Nanobody variants against a Telluria group Ysc84 actin-binding domain-containing protein

The starting design is a 113-residue nanobody: DVQLQASGGGSVQAGGSLRLSCVASQNLSRFDYVGWYRQVPGSQRERVALILGSLKIYAGSVEGRFTISRDNAKNSIYLQMNNLKPEDSAVYYCRASGSGSYWGQGTQVTVSS

Its target is a Ysc84 actin-binding domain-containing protein: MNNSTLLALRWAAAALLAGPVLAHAQDAPRSDTTSAAARQSAAAERHVVQAISVVRQLDMDERMRVLLAAAKGVFIVPKYTRAAIGVGAQGGAGLLLLRTADGGWSQPVFYDTAGLSLGLQVGAQGGMLAFVLNNQKAVDAFMKKTSIALNAKAGLTVVNWNRMVQGSAGAGDVVAWSDSRGVFGDAASIELTGVRYNQNLNNAYYHRTLSASDIIDGKTSNPQANLLVQALSASTAAH

Structure prediction before any mutation:
């Protein structure tokens, strides 16, 4: 005859367990959104730092400095790895920088390279990639589309740096370079596909929603990119 | 000891043409790149046109009007300058760069309005 007492005990225990403010007062979605943006910004910053290493490699060759001094832009893939059976870069990004009217360099524009393809069988090793844009037609391939294709179907010729400097391939609209001979081998021409504008990285890095044109036109800047821009400026300075 | 001798300069009216020549004392194939620069008094030399491998590079102000070429058999570098403008007036220097950087003594180009 004490069911009421047992019931009260059950309710008291349930009340103690109800300290359960977890689900309702917690701003987990806001916290998660802030953490995601912070992770994206940190990733973009790492890609910028890695791109500085690419520019320093390019700067080691006076011939490449001459090419870059005349270039309209450069697309940098700091870390290309071939996982298996022609799979492109894993978790990597590409950075586009264009020459400005005053002869400087723009802020970087980020691209997703998870699906990157070079249109040829490459070695099992990875490396750094750079694509030097020789003319406005090559620039337009990045600026007028969110999905990038540098190939004959797009009306563009991409040539191997080693073949171009030896005079055994034409100059092309784009010159493709790698720090590793195994990536392009002796191929006379290259393709670049499977590259897409990365809105999330650009938004996180610049702390607002922007187009590629907004970034290139200087409507934003991030001081964290200063060393990359300076490295390109130094590499392209006359002597 | 590489010697470069530039020639072909002169005076011309705006819209005219000139062809510059530069003869090297050694085989041009020894160099990484060759080309033409120009200098207006009181300014630094500026790059006009270069040949790097199969790539020809032009300053924006001369693109479409100037053509660089080379003839390795004659150890010569040429600059065909068409549709000349008063702002093209300068001393033009040829250059060969590789295991050293060598310059010609220059040739004057003067374009009248």
């Amino acid at each position: 005859m004490n069911n009421s007492t047992l019931l009260a005990l059950r309710w008291a225990a349930a009340a103690l367990l109800a300290g359960p403010v977890l689900a309702h007062a917690q701003d987990a979605p806001r916290s998660d959104t802030t953490s995601a943006a912070a992770r994206q910004s940190a990733a973009a910053e790492r890609h910028v730092v890695q791109a500085i290493s690419v520019v320093r490699q390019l700067d080691m060759d006076e011939r490449m400095r001459v090419l870059l001094a005349a270039a309209k832009g450069v697309f940098i893939v700091p870390k290309y790895t071939r996982a298996a059976i022609g799979v492109g870069a894993q978790g990597g990004a590409g950075l586009l920088l264009l020459r400005t009217a005053d002869g400087g360099w723009s802020q970087p524009v980020f691209y997703d390279t998870a699906g990157l393809s070079l249109g040829l069988q490459v070695g099992a090793q990875g490396g750094m990639l750079a694509f030097v844009l020789n003319n406005q037609k090559a620039v337009d391939a990045f600026m007028k589309k969110t999905s990038i294709a540098l190939n004959a179907k797009a009306g563009l010729t991409v040539v191997n740096w080693n073949r171009m400097v030896q005079g055994s391939a034409g100059a092309g609209d784009v010159v493709a370079w790698s720090d590793s001979r195994g990536v392009f081998g002796d191929a006379a021409s290259i393709e670049l596909t499977g590259v897409r504008y990365n809105q999330n990285l650009n938004n996180a890095y610049y702390h607002r929603t922007l187009s590629a044109s907004d970034i290139i036109d200087g409507k934003t800047s991030n001081p964290q990119a200063n060393l990359l821009v300076q490295a390109l400026s130094a590499s392209t300075a006359a002597h | 000891d590489v010697q470069l001798q530039a020639s072909g300069g002169g005076s011309v009216q705006a819209g005219g043409s000139l062809r510059l020549s530069c003869v090297a004392s050694q085989n041009l194939s020894r160099f990484d790149y060759v080309g033409w620069y120009r200098q207006v008094p009181g300014s630094q030399r500026e790059r006009v046109a270069l040949i790097l491998g199969s790539l020809k590079i032009y300053a924006g102000s001369v693109e479409g009007r100037f053509t660089i070429s080379r003839d390795n058999a004659k150890n010569s570098i040429y600059l065909q300058m068409n549709n000349l403008k008063p702002e093209d007036s300068a001393v033009y220097y040829c250059r060969a760069s590789g295991s050293g950087s060598y310059w010609g003594q220059g040739t004057q180009v003067t374009v009248s309005s």

All structures and outcomes here are computed, not measured in an assay. Numbering runs sequentially along each chain rather than by an antibody scheme.

The binder sits on the target through CDR1 and CDR2. In CDR1, Asp32 rests against target Arg63, while Tyr33 lies on Glu62 and Val66 and hydrogen-bonds to the former. In CDR2, Leu52 covers target Arg63, Val66 and Leu67, and Ile57 meets Ala70, all helical residues. Binder Ser54 and Leu55 reach a second stretch, between target Met164 and Ala171. Each variant is built on and compared with the best design so far, called the reference.

1. Ser99Gly removes a small CDR3 side chain with no stable target contact. Per the model, the swap probably enhances recognition of the target, and the variant becomes the reference. Gly99 makes no stable contact either, so the contacts do not explain the gain.

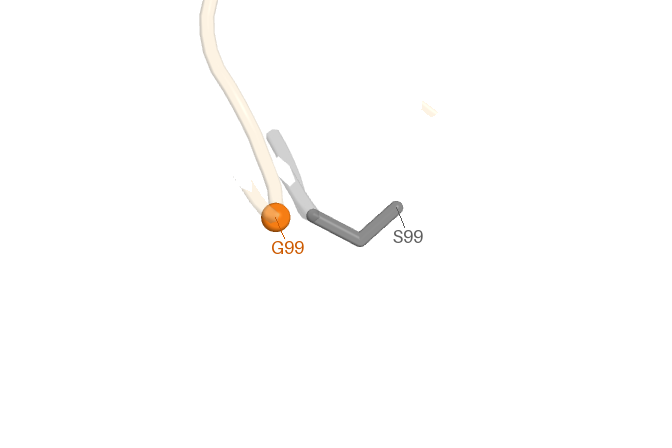
Ser99Gly, with the old side chain gray and the new residue orange; target residues, blue in close-ups, are too distant to appear here. The close-ups each come from a single predicted structure, whose polar contacts are dashed; the text follows the consensus of the predictions, so the two can differ.

2. Leu55Lys replaces the CDR2 leucine lying against target Ala171. Relative to the reference, the predicted association is much weaker. The model cannot place the variant reliably. While position 55 rests on alanine's methyl group, a charged side chain is probably a poor substitute for a nonpolar one.

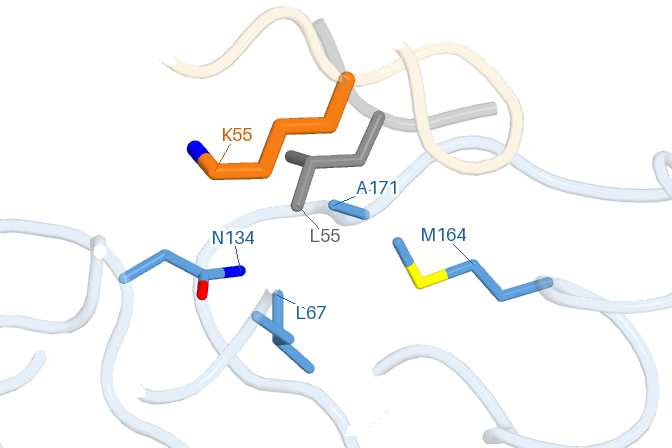
Leu55Lys, with target Leu67, Asn134, Met164 and Ala171.

3. Tyr33Leu, Gly53Phe and Ser54Gly come together. Tyr33 contacts target Glu62 and Val66, and Gly53 grazes Met164, Val165 and Gly167. Ser54 hydrogen-bonds to the backbones of target Met164 and Ala169 and touches Gly170. Predicted affinity improves, and all three swaps carry forward. The pose shifts: Leu33 still lies on Glu62 and Val66, Phe53 settles against Arg63, Trp161, Met164 and Val165, and positions 54 and 55 disengage. Binder Asp32 gains a salt bridge to Arg63, while framework Tyr37 and Gln44 hydrogen-bond to target Glu62 and His239, respectively. Covering a largely hydrophobic patch with a ring plausibly helps, but no single swap is isolated here.

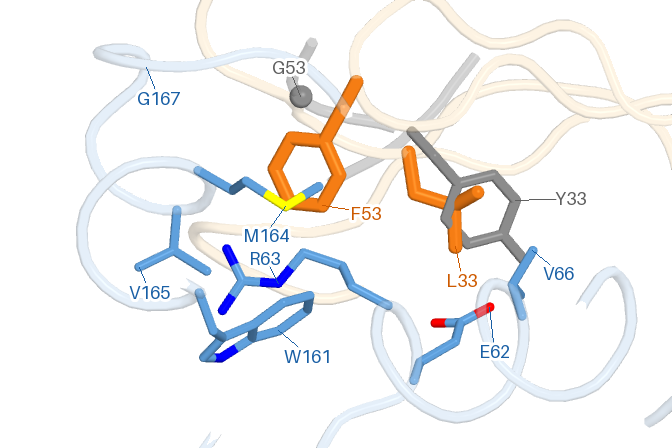
Gly53Phe and Tyr33Leu, with target Glu62, Arg63, Val66, Trp161, Met164 and Val165.

4. Gly98Asn adds a polar side chain where CDR3 just brushes target Arg63. The swap makes the binder less sticky in the model and is dropped. Asn98 finds no lasting partner, binder Leu33 and Tyr37 lose their contacts with target Glu62, and Gln44 loses its hydrogen bond to His239. Glycine's small size or backbone freedom may help the rest of the interface seat.

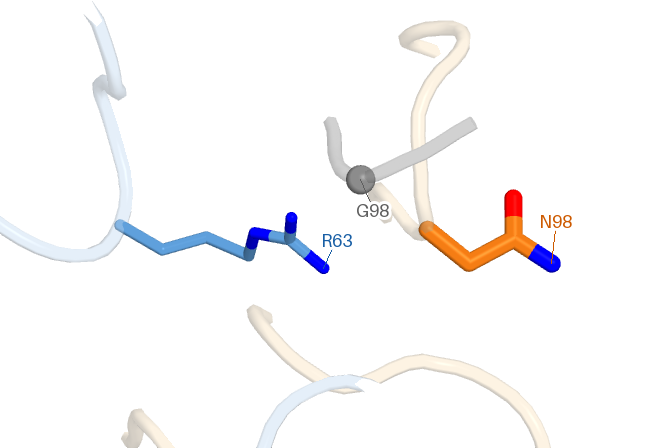
Gly98Asn, with target Arg63.

5. Asp32Asn, Leu50Phe and Leu55Phe change the salt-bridge partner of target Arg63, a leucine on target Val66, and a leucine now out of contact. Given these swaps, the model expects roughly unaltered binding, and the reference stays. Asn32 hydrogen-bonds to Arg63 and the Val165 backbone, Phe50 keeps Val66, and Phe55 reaches Ala171. Binder Leu33 also picks up Arg63, and Ile57 picks up Val66. These additions may offset the lost charge pair, though the effects cannot be separated.

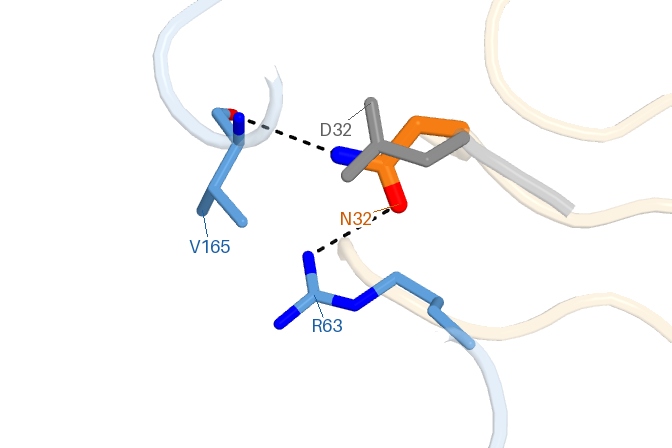
Asp32Asn, with target Arg63 and Val165.

6. Leu33Lys puts a positive charge where leucine lies against target Glu62 and Val66. This binder is predicted to engage far less tightly than the reference, and no dependable pose emerges. Although lysine could in principle pair with Glu62, the cost of burying its charge beside Val66 probably dominates.

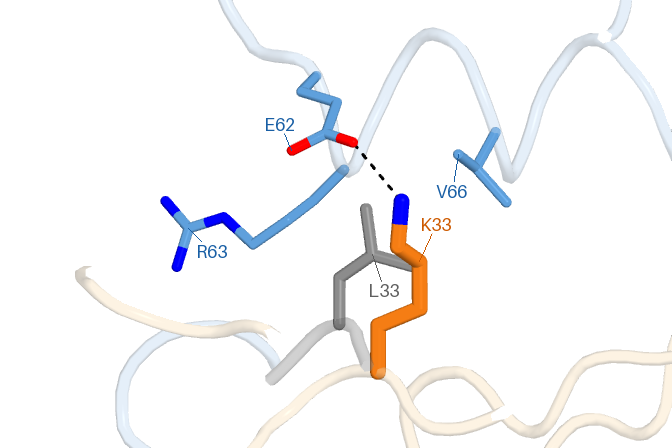
Leu33Lys, with target Glu62, Arg63 and Val66.

7. Leu55Lys returns, this time on a reference whose Leu55 has no lasting target contact. Per the model, it probably enhances recognition, and it is carried forward. Lys55 also has no stable partner, which leaves the gain unexplained. The contrast with variant 2 likely reflects the shifted pose: once off target Ala171, this position can leave a charge in solvent.

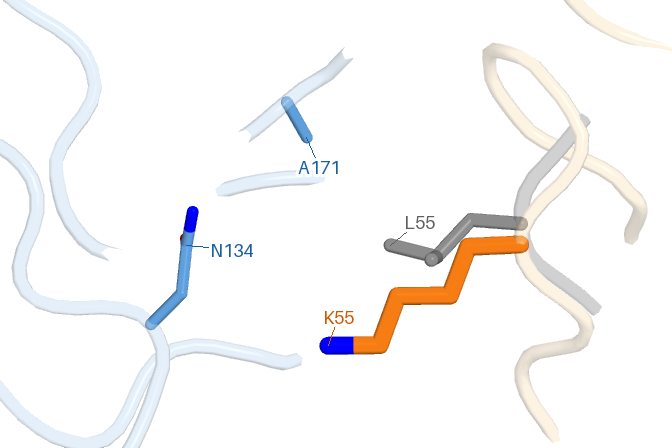
Leu55Lys, with target Asn134 and Ala171.

8. Leu28Ile, Asp32Ala and Gly98Asn are combined. Leu28 has no regular target contact, Asp32 forms the salt bridge to target Arg63, and Gly98 skims the same arginine. Relative to the reference, the modelled association weakens sharply, and the binder's placement becomes uncertain. Alanine can neither pair with arginine nor hydrogen-bond through its side chain, but Gly98Asn is unfavorable alone in variant 4, so the loss cannot be assigned to position 32.

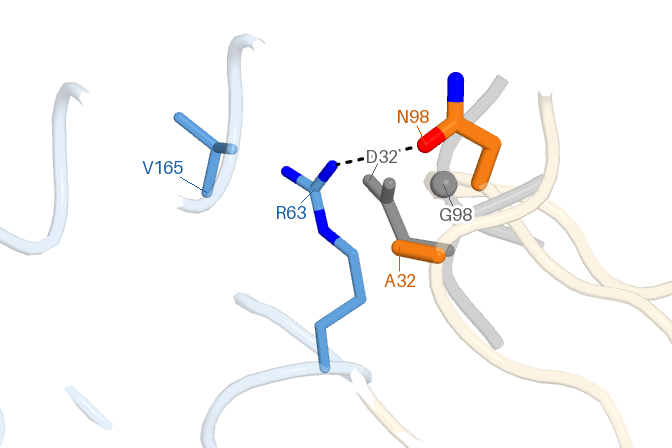
Asp32Ala and Gly98Asn, with target Arg63 and Val165.

9. Leu52Phe enlarges the CDR2 residue seated among target Arg63, Val66 and Leu67. Computed affinity worsens greatly, with no trustworthy pose to inspect. Both side chains are hydrophobic, so shape is the likely problem: a broad, rigid ring may not fit the helical surface that accommodates leucine.

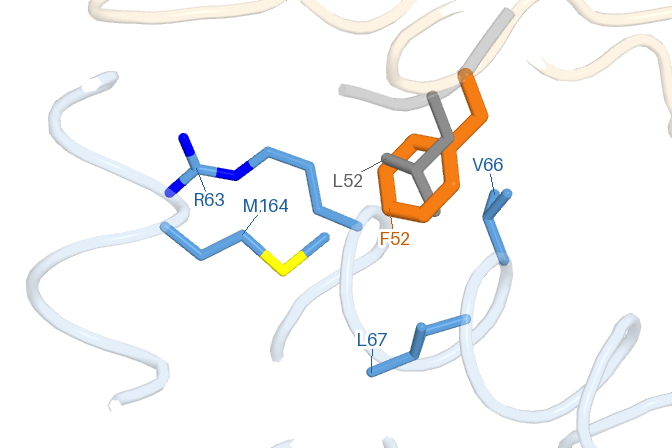
Leu52Phe, with target Arg63, Val66, Leu67 and Met164.

10. Gly98Asn is tried alone again, now with Lys55 present, at the glycine that lightly touches target Arg63. It renders the binder much less sticky in the prediction. The Asn98 backbone hydrogen-bonds to Arg63, but framework Tyr37 loses its bond to target Glu62, and framework Arg47 comes off Val66. The local gain apparently comes at the expense of the wider fit.

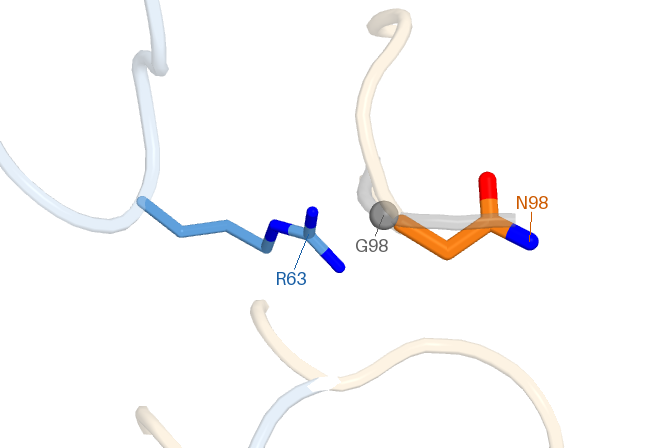
Gly98Asn, beside target Arg63.

11. Leu52Ile, Phe53Ala and Gly98Asn alter three neighbors of target Arg63. Leu52 also touches Val66 and Leu67, and Phe53 covers Trp161, Met164 and Val165. Given these swaps, the model expects greatly diminished binding and settles on no reliable arrangement. Alanine removes most of a hydrophobic side chain, and isoleucine branches closer to the backbone than leucine. Either could hurt, as could Asn98.

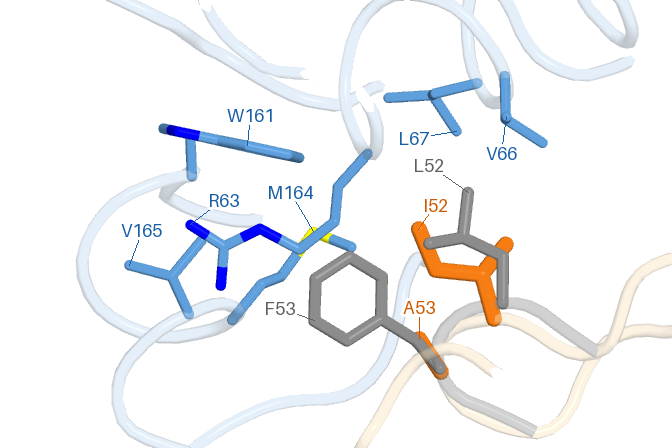
Phe53Ala and Leu52Ile laid onto the reference pose, with target Arg63, Val66, Leu67, Trp161, Met164 and Val165.

12. Arg95Thr replaces the CDR3 arginine that forms a salt bridge with target Glu62. The variant is predicted to engage about as tightly as the reference, which is retained. Thr95 makes no stable contact. Binder Leu33 and the Gly98 backbone gain contacts with target Arg63, while binder Arg47 loses those with Val66 and the His239 backbone. This salt bridge seems dispensable, perhaps because Glu62 has other polar partners.

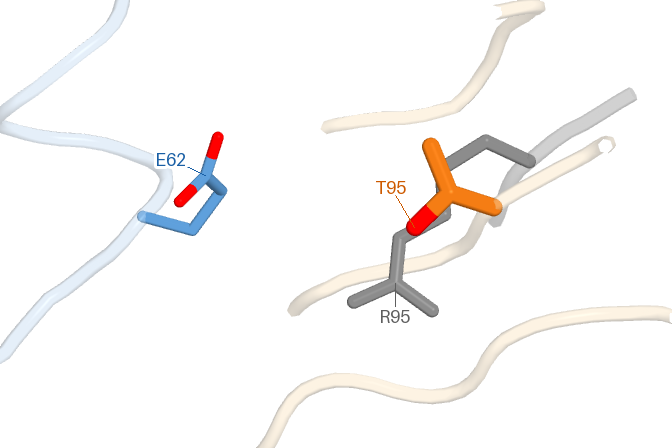
Arg95Thr, with target Glu62.

13. Asp32Asn, Leu33Val and Arg95Lys change the residues that pair with target Arg63, lie on Glu62 and Val66, and pair with Glu62, respectively. Per the model, the set probably impairs recognition. Asn32 hydrogen-bonds to Arg63 and the Met164 backbone, Val33 touches Arg63 and Val66, and Lys95 keeps the salt bridge. Binder Tyr37 loses its bond to Glu62, and Gln44 its packing against His239, although binder Arg47 no longer crowds the like-charged target Arg65. Since variants 5 and 12 tolerate changes at 32 and 95, the shorter valine is a plausible but unproven cause.

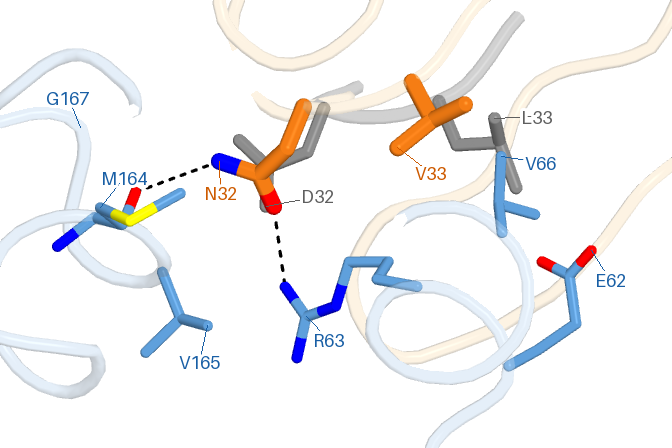
Asp32Asn and Leu33Val, with target Glu62, Arg63, Val66, Met164 and Val165.

14. Leu33His exchanges the leucine on target Glu62 and Val66 for an imidazole side chain. Relative to the reference, the computed association is far weaker, and no convincing pose results. A rigid, polar ring probably matches Val66 and the carbon chain of Glu62 less well than leucine does.

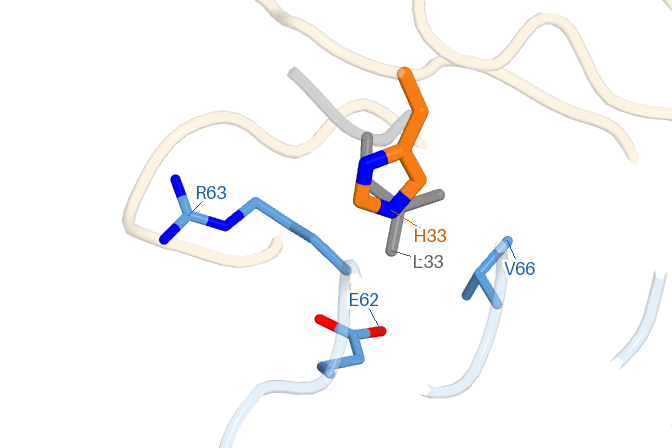
Leu33His, with target Glu62, Arg63 and Val66.

15. Phe53Leu substitutes an aliphatic side chain for the ring touching target Arg63, Trp161, Met164 and Val165. Predicted affinity falls steeply. Leu53 holds Met164 and Val165 but loses Arg63 and Trp161. This single swap suggests that hydrophobicity alone is insufficient, and that the ring's reach and flat face suit the arginine and tryptophan.

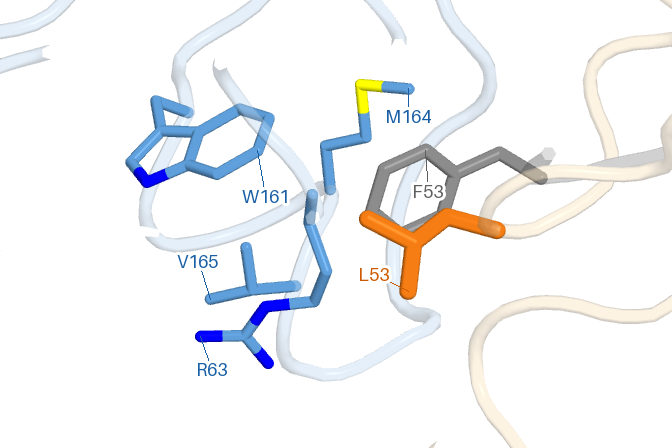
Phe53Leu, with target Arg63, Trp161, Met164 and Val165.

16. Leu33Tyr, Leu52Arg and Lys55Thr change the leucine on target Glu62 and Val66, the leucine on Arg63, Val66 and Leu67, and an unpartnered lysine. Together they leave the modelled binder far less sticky, without a well-defined pose. Arg52 would bring positive charge onto a nonpolar patch beside target Arg63, a likely liability, but the other swaps may contribute.

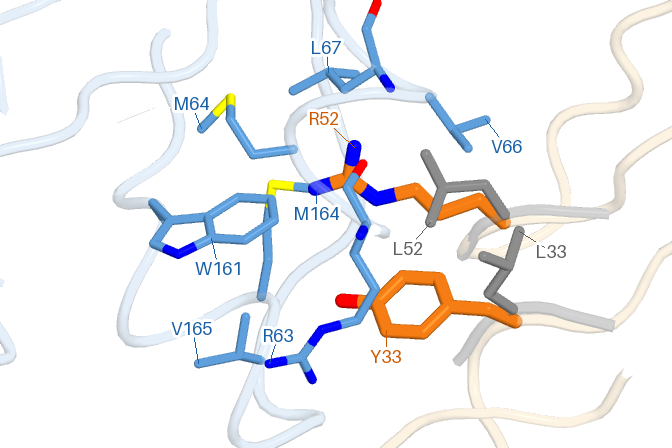
Leu52Arg and Leu33Tyr laid onto the reference pose, with target Arg63, Met64, Val66, Leu67, Trp161, Met164 and Val165.

The best design overall is variant 7, predicted to bind far better than the start and to form a confidently placed interface. It carries Tyr33Leu, Gly53Phe, Ser54Gly, Leu55Lys and Ser99Gly.

Its sequence is: DVQLQASGGGSVQAGGSLRLSCVASQNLSRFDLVGWYRQVPGSQRERVALILFGKKIYAGSVEGRFTISRDNAKNSIYLQMNNLKPEDSAVYYCRASGGGSYWGQGTQVTVSS

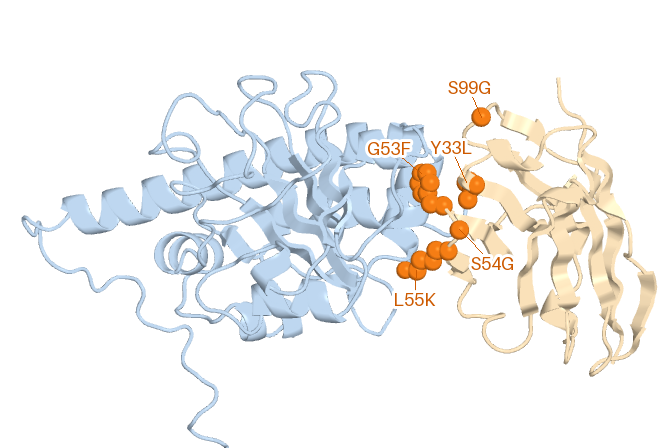
The whole final complex, with the target pale blue, the binder pale orange and side chains that differ from the start as orange spheres.

For this target, the predictions favor a closely fitted hydrophobic center. That means phenylalanine at binder position 53, spanning target Arg63, Trp161, Met164 and Val165, and leucines at 33 and 52 on the helical surface around Val66, flanked by binder Leu50 and Ile57.

Polar contacts surround that center in the favored pose. Binder Asp32 pairs with target Arg63, and binder Tyr37, Arg95 and Ser97 meet Glu62, though Arg95 appears replaceable. Framework Gln44, Glu46 and Arg47 hold the target's end, Ala237 to His239. Glycine is preferred at binder positions 98 and 99, and lysine at 55 only once that position has left target Ala171.

The predictions disfavor lysine or histidine at 33, phenylalanine and probably arginine at 52, a smaller aliphatic side chain at 53, and asparagine at 98.